# Fitting a helical binder to the TasS carrier domain

How do you cover a patch of greasy side chains without stranding the charges and backbone groups around it? Burying hydrocarbon is favorable, but a polar group that loses its water needs another partner. That is the problem posed by this site on the carrier domain of the hybrid PKS-NRPS synthetase TasS from Hapsidospora irregularis. All structures and outcomes here are computed predictions, and none comes from an experiment.

Target sequence: EAIKVVFDTFVDRLKRILLMSATEVIDPMVSLVELGADSIMAVDVRGWFLKELDVDVPVLKILGPGETIALLVEEAVDKL

Starting minibinder, 79 residues: SNSAEDEVERDLLELDKELGWSELEATALQDPANVSDEQIDMIDAIIDAAAAQYPPETRERIEERKDAFLARLRELKAQ

Structure prediction before any mutation:
């Protein structure tokens, strides 16, 4: 439940950051790098987790090898 | 007492925690094939941007650590 709510909200945020349409489907098993995110966007994502969840997910974790969108959400929810 | 060297060490520890640098190093060096060249370039850029906030002596220490890490990672990927 919490994971689904956070995931859906995070995906909505990612679409805004990446200028994707609201109807586009994001595969939860892709990384932010695969979606075309850069270092500035990773900082934005860290800020979003801090503001919305009061959870610090460091920038190099967000861009880390093997870090999918699903894993990032799980890690953030685990820190709640 | 706070000496100039102690301030550098405190800054390095704070930067490490802020970026998640030690965890990244552990993960990347254990599975270097899973680190893309694009990710390496991004790591390089992020560390450089963060380092710009620090005095020259601290930036030199950050650069030394970054260069050693990235060189090691590239070496392991070439194997």
């Amino acid at each position: 439940e919490a994971i689904k709510v956070v995931f859906d909200t995070f995906v909505d945020r990612l679409k805004r950051i990446l200028l994707m349409s609201a109807t586009e489907v994001i595969d939860p098993m892709v990384s932010l790098v695969e979606l075309g995110a850069d270092s500035i966007m990773a900082v934005d994502v860290r800020g979003w987790f801090l503001k919305e969840l009061d959870v610090d997910v460091p920038v190099l974790k967000i861009l880390g090898p093997g870090e999918t969108i699903a894993l990032l959400v799980e890690e953030a929810v685990d820190k709640l | 007492s706070n000496s100039a060297e102690d301030e550098v060490e405190r800054d390095l520890l704070e930067l490490d925690k802020e970026l998640g640098w030690s965890e990244l190093e552990a993960t990347a060096l254990q599975d270097p094939a899973n680190v893309s060249d694009e990710q390496i370039d991004m790591i390089d850029a992020i560390i450089d941007a963060a380092a710009a906030q620090y005095p020259p002596e601290t930036r030199e220490r950050i650069e030394e650590r970054k260069d050693a890490f990235l060189a090691r990672l590239r070496e392991l990927k070439a194997q």

The binder's first two helices meet target Leu60, while its third lies across target Val33, Val59 and Leu63. Helix 2 and the following loop touch target Pro65. Each variant is made from, and compared with, the working design, meaning the best one so far.

## The rim and the surroundings of target Leu60

Q: Binder Glu18 forms a salt bridge with target Arg46, and binder Asn34 rests against target Pro65. What does Glu18Trp/Asn34Ile do?

A: It is expected to hurt, and no reliable binding arrangement emerges. Losing the charge pair may matter, but either mutation could be responsible.

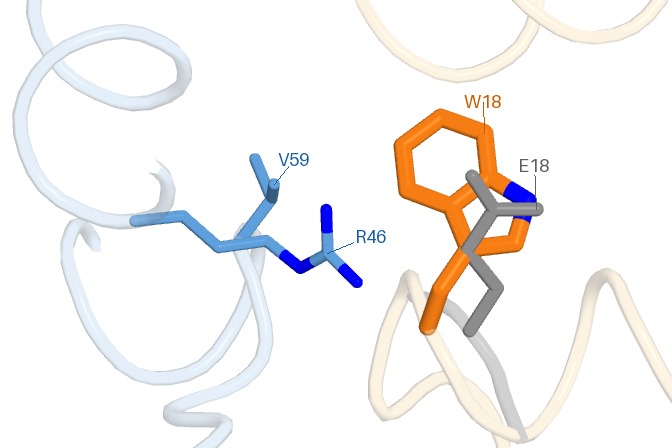
Glu18Trp is shown with the old side chain in gray, the new one in orange, and target Arg46 and Val59 in blue. Each close-up shows one of several predicted models, with close polar atoms joined by dashes; the discussion ignores those that don't recur across predictions.

Q: What about Leu24Gly/Met42Ile, where binder Leu24 touches target Leu60 and binder Met42 lies against target Val33, Asp38 and Leu63?

A: This pair is expected to hurt badly. The binder's placement becomes uncertain, so contacts cannot explain why the combination does poorly in the starting design.

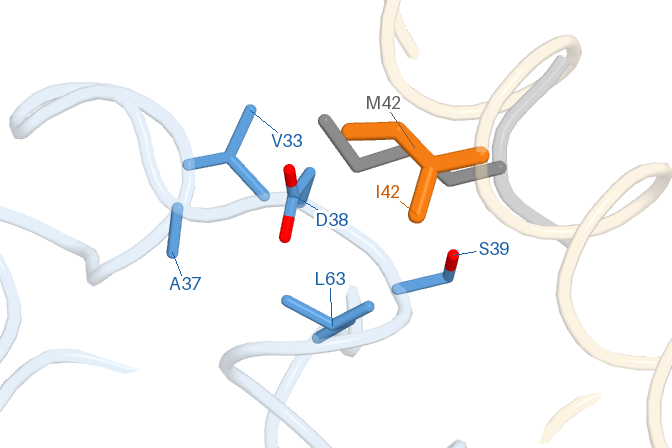
Met42Ile is shown with target Val33, Ala37, Asp38, Ser39 and Leu63.

Q: Glu18Gln/Gly20Ile neutralizes the partner of target Arg46 and enlarges a loop glycine that grazes target Pro58 and Leu60. How does it fare?

A: It is expected to hurt a great deal, leaving no dependable model of the complex. Glycine allows backbone angles that isoleucine resists, so loop strain is one possible cause, and the lost charge is another.

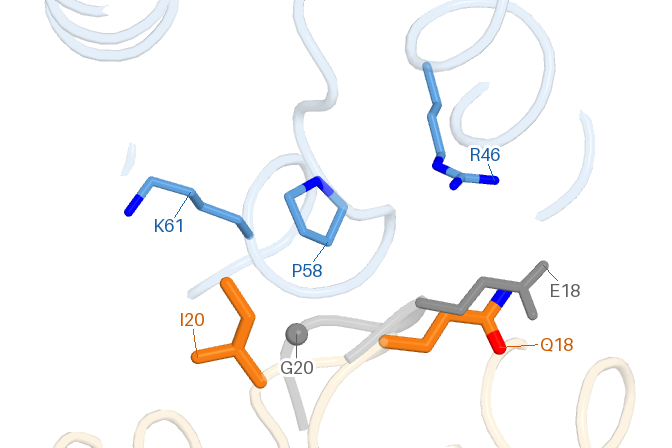
Glu18Gln/Gly20Ile appears beside target Arg46, Pro58 and Lys61.

Q: Binder Thr27, in helix 2, contacts target Pro65, and binder Met42 covers target Val33, Asp38 and Leu63. What comes of Thr27Leu/Met42Ile?

A: Considerable harm is expected, with no clear docking position. Both variants containing Ile42 so far do poorly, but neither tests it alone.

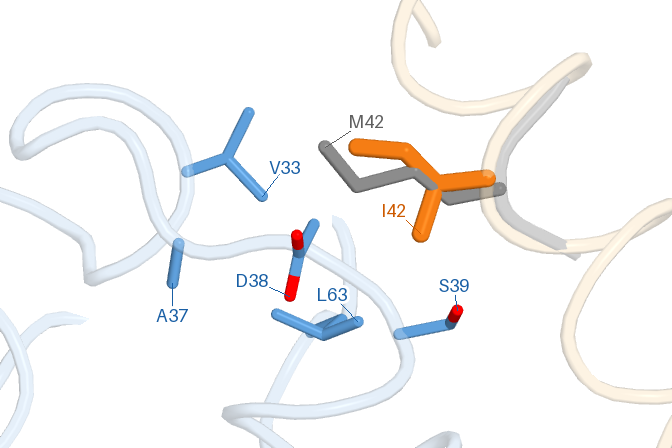
Met42Ile is drawn among target Val33, Ala37, Asp38, Ser39 and Leu63.

## Helix 3 and the loop before it

Q: Binder Ile46 sits against target Ser39, Val59, Leu60 and Leu63, while its neighbor Ile47 just reaches target Leu60. How does Ile46Met/Ile47Val do?

A: The mutations are expected to hurt severely, and the binder cannot be placed with confidence. A long, flexible methionine may fit this spot poorly, though the smaller residue at 47 could contribute.

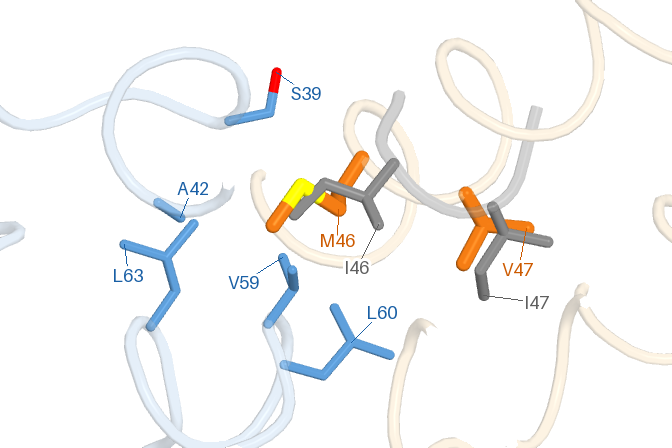
Ile46Met/Ile47Val is shown with target Ser39, Ala42, Val59, Leu60 and Leu63.

Q: Leu24Gly/Ile46Val removes a side chain touching target Leu60 and trims the same central isoleucine by one carbon. What happens?

A: This is expected to help, and it becomes the working design. Binder Val46 keeps target Ser39 and Val59, while Gly24 only skims target Leu60. Binder Asp31 now meets target Pro65 and binder Ile43 meets target Leu63, although the salt bridge to target Arg46 is lost. The smaller side chains may let the helices settle differently, but neither mutation earns the credit alone.

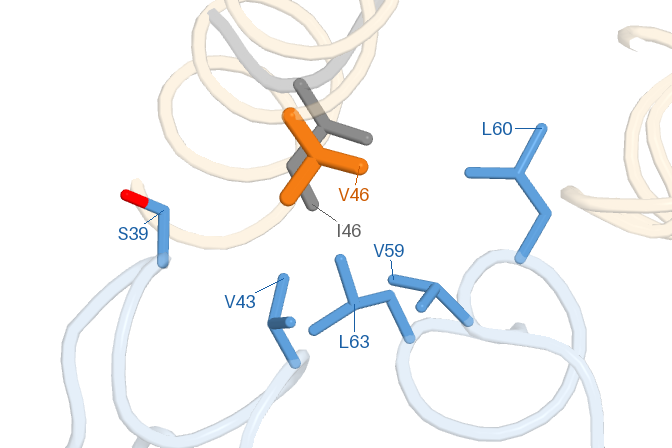
Ile46Val appears with target Ser39, Val43, Val59, Leu60 and Leu63.

Q: Binder Gln39 touches target Val33 and hydrogen-bonds to the backbone of target Leu63 and Gly64. Binder Ile43 contacts target Leu60 and Leu63. What does Gln39Glu/Ile43Leu do?

A: It is expected to hurt greatly, and no trustworthy arrangement remains. Glutamate lacks the amide hydrogens that glutamine can donate to backbone carbonyls, which is a plausible cause. Leucine's different branching may also disturb the packing.

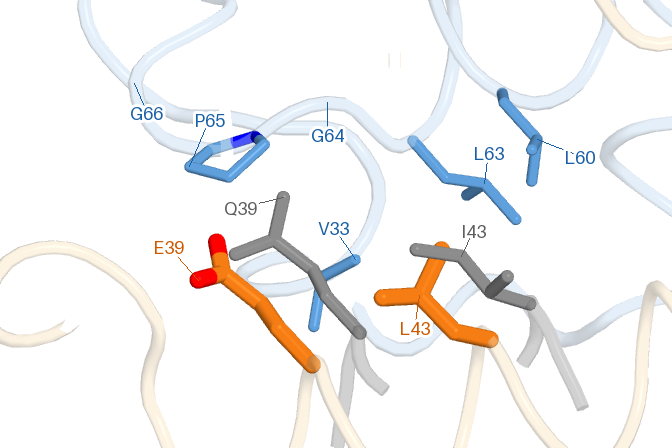
Gln39Glu/Ile43Leu is shown with target Val33, Leu60, Leu63, Gly64 and Pro65.

Q: And Asp31Ser/Gln39Arg, which shortens a loop residue touching target Pro65 and replaces that hydrogen-bonding glutamine?

A: Again the change is expected to hurt badly, with the complex left uncertain. Arginine can donate hydrogen bonds but may be too long to reproduce glutamine's geometry. The serine's share is unknown.

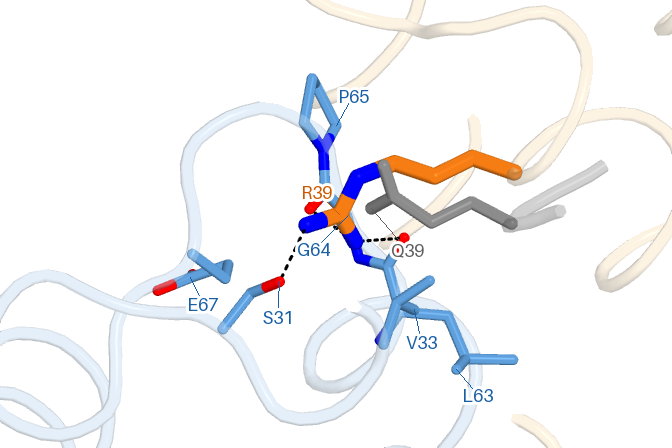
Gln39Arg is drawn near target Val33, Leu63, Gly64, Pro65 and Glu67.

Q: Asp31Glu keeps the charge of the binder residue against target Pro65 and adds one methylene. Does that matter?

A: Yes, it is expected to hurt. Glu31 still touches the proline, so the contacts do not explain the decline.

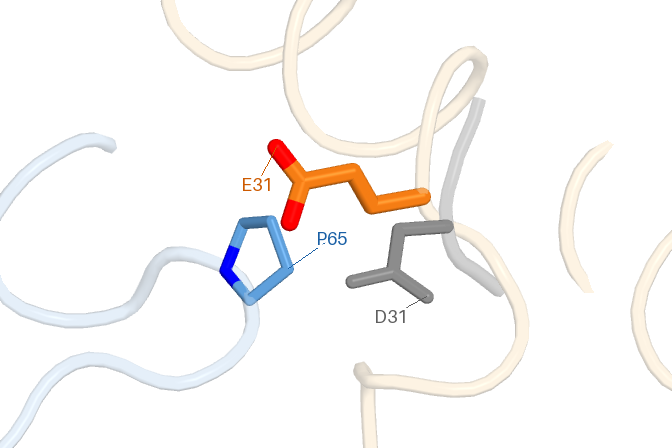
Asp31Glu is shown beside target Pro65.

Q: Binder Met42 still lies against target Val33, Asp38 and Leu63. What does Met42Ile do by itself in this working design?

A: Here it is expected to help, and it is carried forward. Ile42 keeps those contacts and adds target Ser39, perhaps because a compact, branched side chain fits more snugly.

This sequence differs from the poor Leu24Gly/Met42Ile variant only in having valine at 46. Binder positions 42 and 46 are one helical turn apart, so isoleucine at one may need the room that valine leaves at the other.

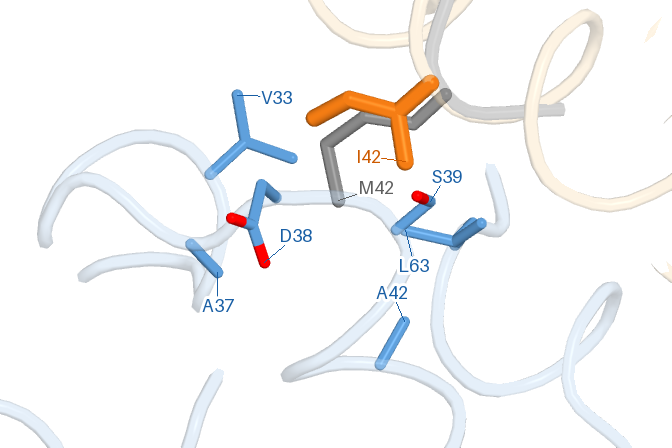
Met42Ile appears with target Val33, Asp38, Ser39, Ala42 and Leu63.

Q: In the loop, binder Asp31 contacts target Pro65 and binder Ser36 brushes target Val33. How does Asp31Asn/Ser36Tyr fare?

A: It is expected to hurt substantially. Asn31 shifts to target Gly66, and Tyr36 touches and hydrogen-bonds to target Glu34. Binder Thr27, Ala28 and Ile47 gain contacts, but binder Asn34 leaves target Pro65 and binder Ile43 leaves target Leu63. The new contacts apparently do not make up for the disturbed fit.

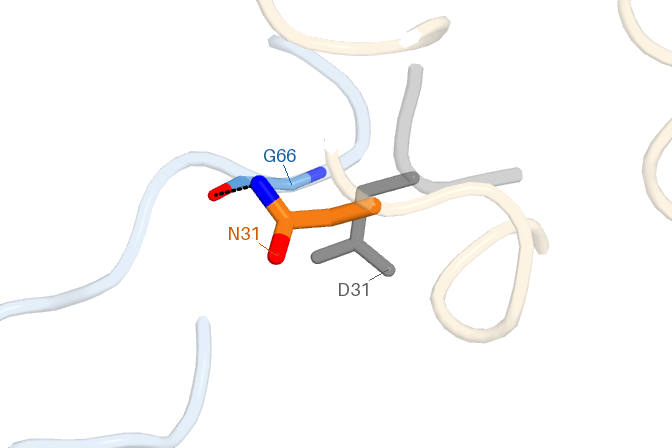
Asp31Asn is shown near target Gly66, with the old binder overlaid on the new pose.

Q: Binder Thr27 meets target Pro65, and binder Val46 meets target Ser39 and Val59. What follows from Thr27Arg/Val46Arg?

A: The pair is expected to do serious harm, and no credible placement is found. A long, charged side chain at binder position 46 probably suits the hydrophobic center poorly, though the other arginine may add to the trouble.

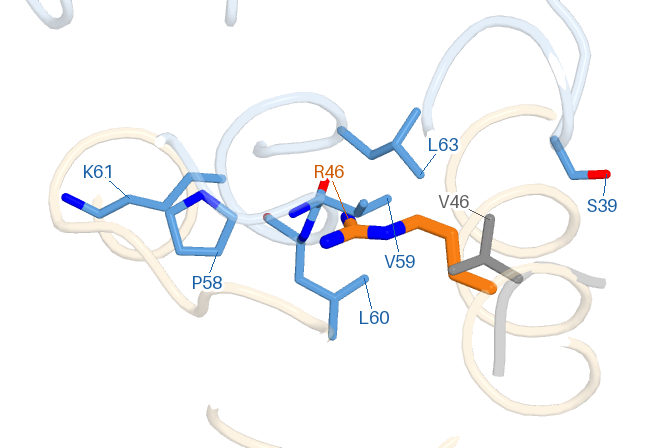
Val46Arg is overlaid on the earlier design's pose, near target Ser39, Val59, Leu60 and Leu63.

## Around target Val33, Arg46 and Pro65

Q: Binder Glu38, early in helix 3, leans on target Val33. What if Glu38Ala cuts it back?

A: It is expected to make little difference, so the working design stays. Ala38 hardly reaches the valine, suggesting that this contact contributes little.

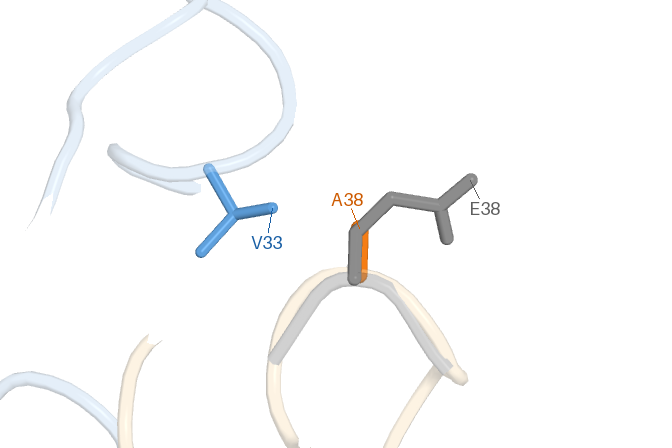
Glu38Ala is shown beside target Val33.

Q: Binder Gly24 skims target Leu60, while binder Ile42 covers target Val33, Asp38, Ser39 and Leu63. How about Gly24Ile/Ile42Arg?

A: This is expected to hurt heavily, with no reliable complex. Arginine might in principle pair with target Asp38, but it probably sacrifices the close hydrophobic fit. Restoring bulk at binder position 24 could also interfere.

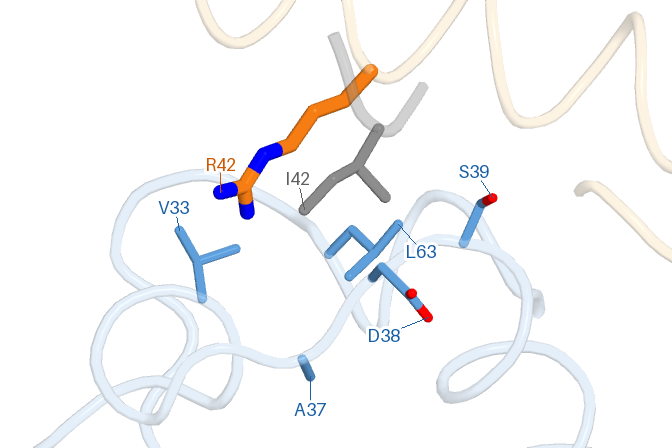
Ile42Arg is drawn among target Val33, Ala37, Asp38, Ser39 and Leu63.

Q: Binder Glu18 now only grazes target Arg46 and Pro58, and binder Glu38 touches target Val33. What does Glu18Asp/Glu38Gly do?

A: The expected effect is about neutral, and neither mutation is kept. Asp18 makes a salt bridge and a backbone hydrogen bond with target Arg46, while Gly38 has little contact with target Val33. A charge pair at the rim may gain little over contact with water, or glycine's cost to the helix may cancel a benefit.

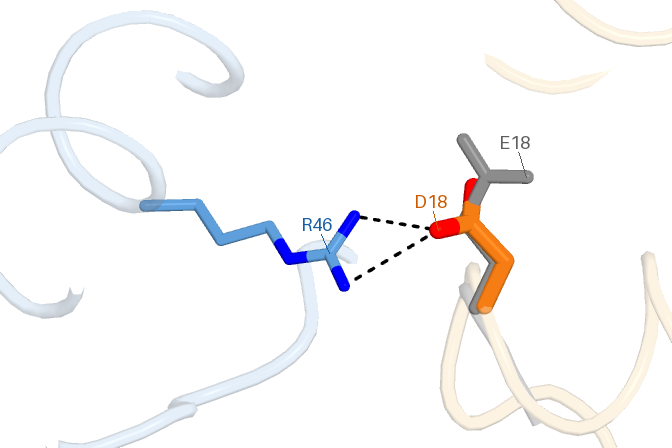
Glu18Asp is shown with target Arg46.

Q: In helix 2, binder Glu23 forms a salt bridge with target Lys61, and binder Ala28 just reaches target Pro65. What comes of Glu23Trp/Ala28Val?

A: It is expected to hurt sharply, leaving the binder's position unresolved. The lost charge pair or tryptophan's bulk could be responsible, and the valine cannot be ruled out.

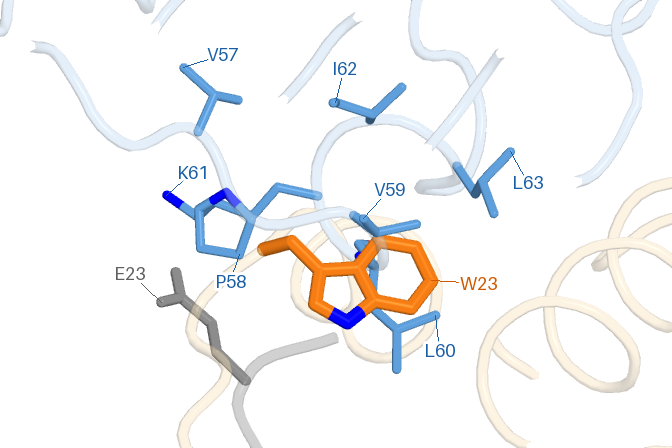
Glu23Trp is overlaid on the earlier design's pose, beside target residues Val57 through Leu63.

Q: Ala28Ile/Glu38Asp enlarges that alanine near target Pro65 and shortens the glutamate on target Val33. How does it fare?

A: The pair is expected to help, and both mutations are kept. Ile28 lightly touches target Leu60, Leu63, Gly64 and Pro65, while binder Asp38 only brushes target Val33. Wider hydrophobic coverage is a plausible reason, but these contacts are slight and neither mutation is tested alone.

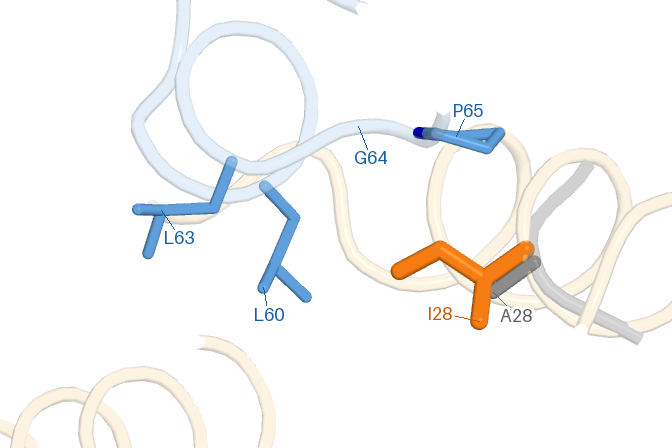
Ala28Ile appears with target Leu60, Leu63, Gly64 and Pro65.

## The whole interface

The best design overall carries Leu24Gly/Ala28Ile/Glu38Asp/Met42Ile/Ile46Val. It is predicted to be far better than the start, with a confidently modelled interface.

Final sequence: SNSAEDEVERDLLELDKELGWSEGEATILQDPANVSDDQIDIIDAVIDAAAAQYPPETRERIEERKDAFLARLRELKAQ

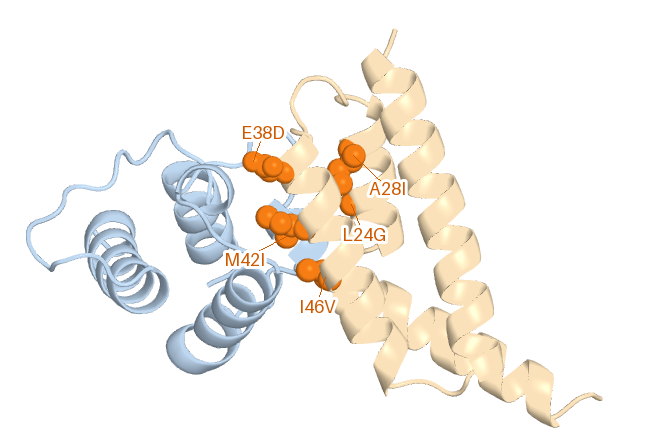
The final complex shows the target in pale blue, the binder in pale orange, and side chains that differ from the start as orange spheres.

The predictions favor compact hydrophobic side chains along binder helix 3. Ile42 covers target Val33, Asp38, Ser39 and Leu63, Ile43 meets target Leu60 and Leu63, and Val46 meets target Ser39 and Val59. These sizes are best chosen together, since Ile42 is favored only in designs that also have Val46.

Around this center, binder Gln39 supplies a neutral amide to the target backbone. Binder Leu19 touches target Val59 and makes a backbone hydrogen bond with target Leu60, which binder Trp21 also covers. Binder Thr27, Asp31, Asn34 and Val35 surround target Pro65, with aspartate preferred over glutamate at 31. Glycine at 24 and isoleucine at 28 are favored too, each as part of a paired change.

Binder position 38 tolerates smaller residues, and the variant restoring the salt bridge to target Arg46 brings no net gain. Although the evidence comes from paired mutations, the predictions argue against replacing binder Gln39, putting arginine at binder positions 42 or 46, or adding bulky hydrophobic residues at binder positions 18, 20 or 23.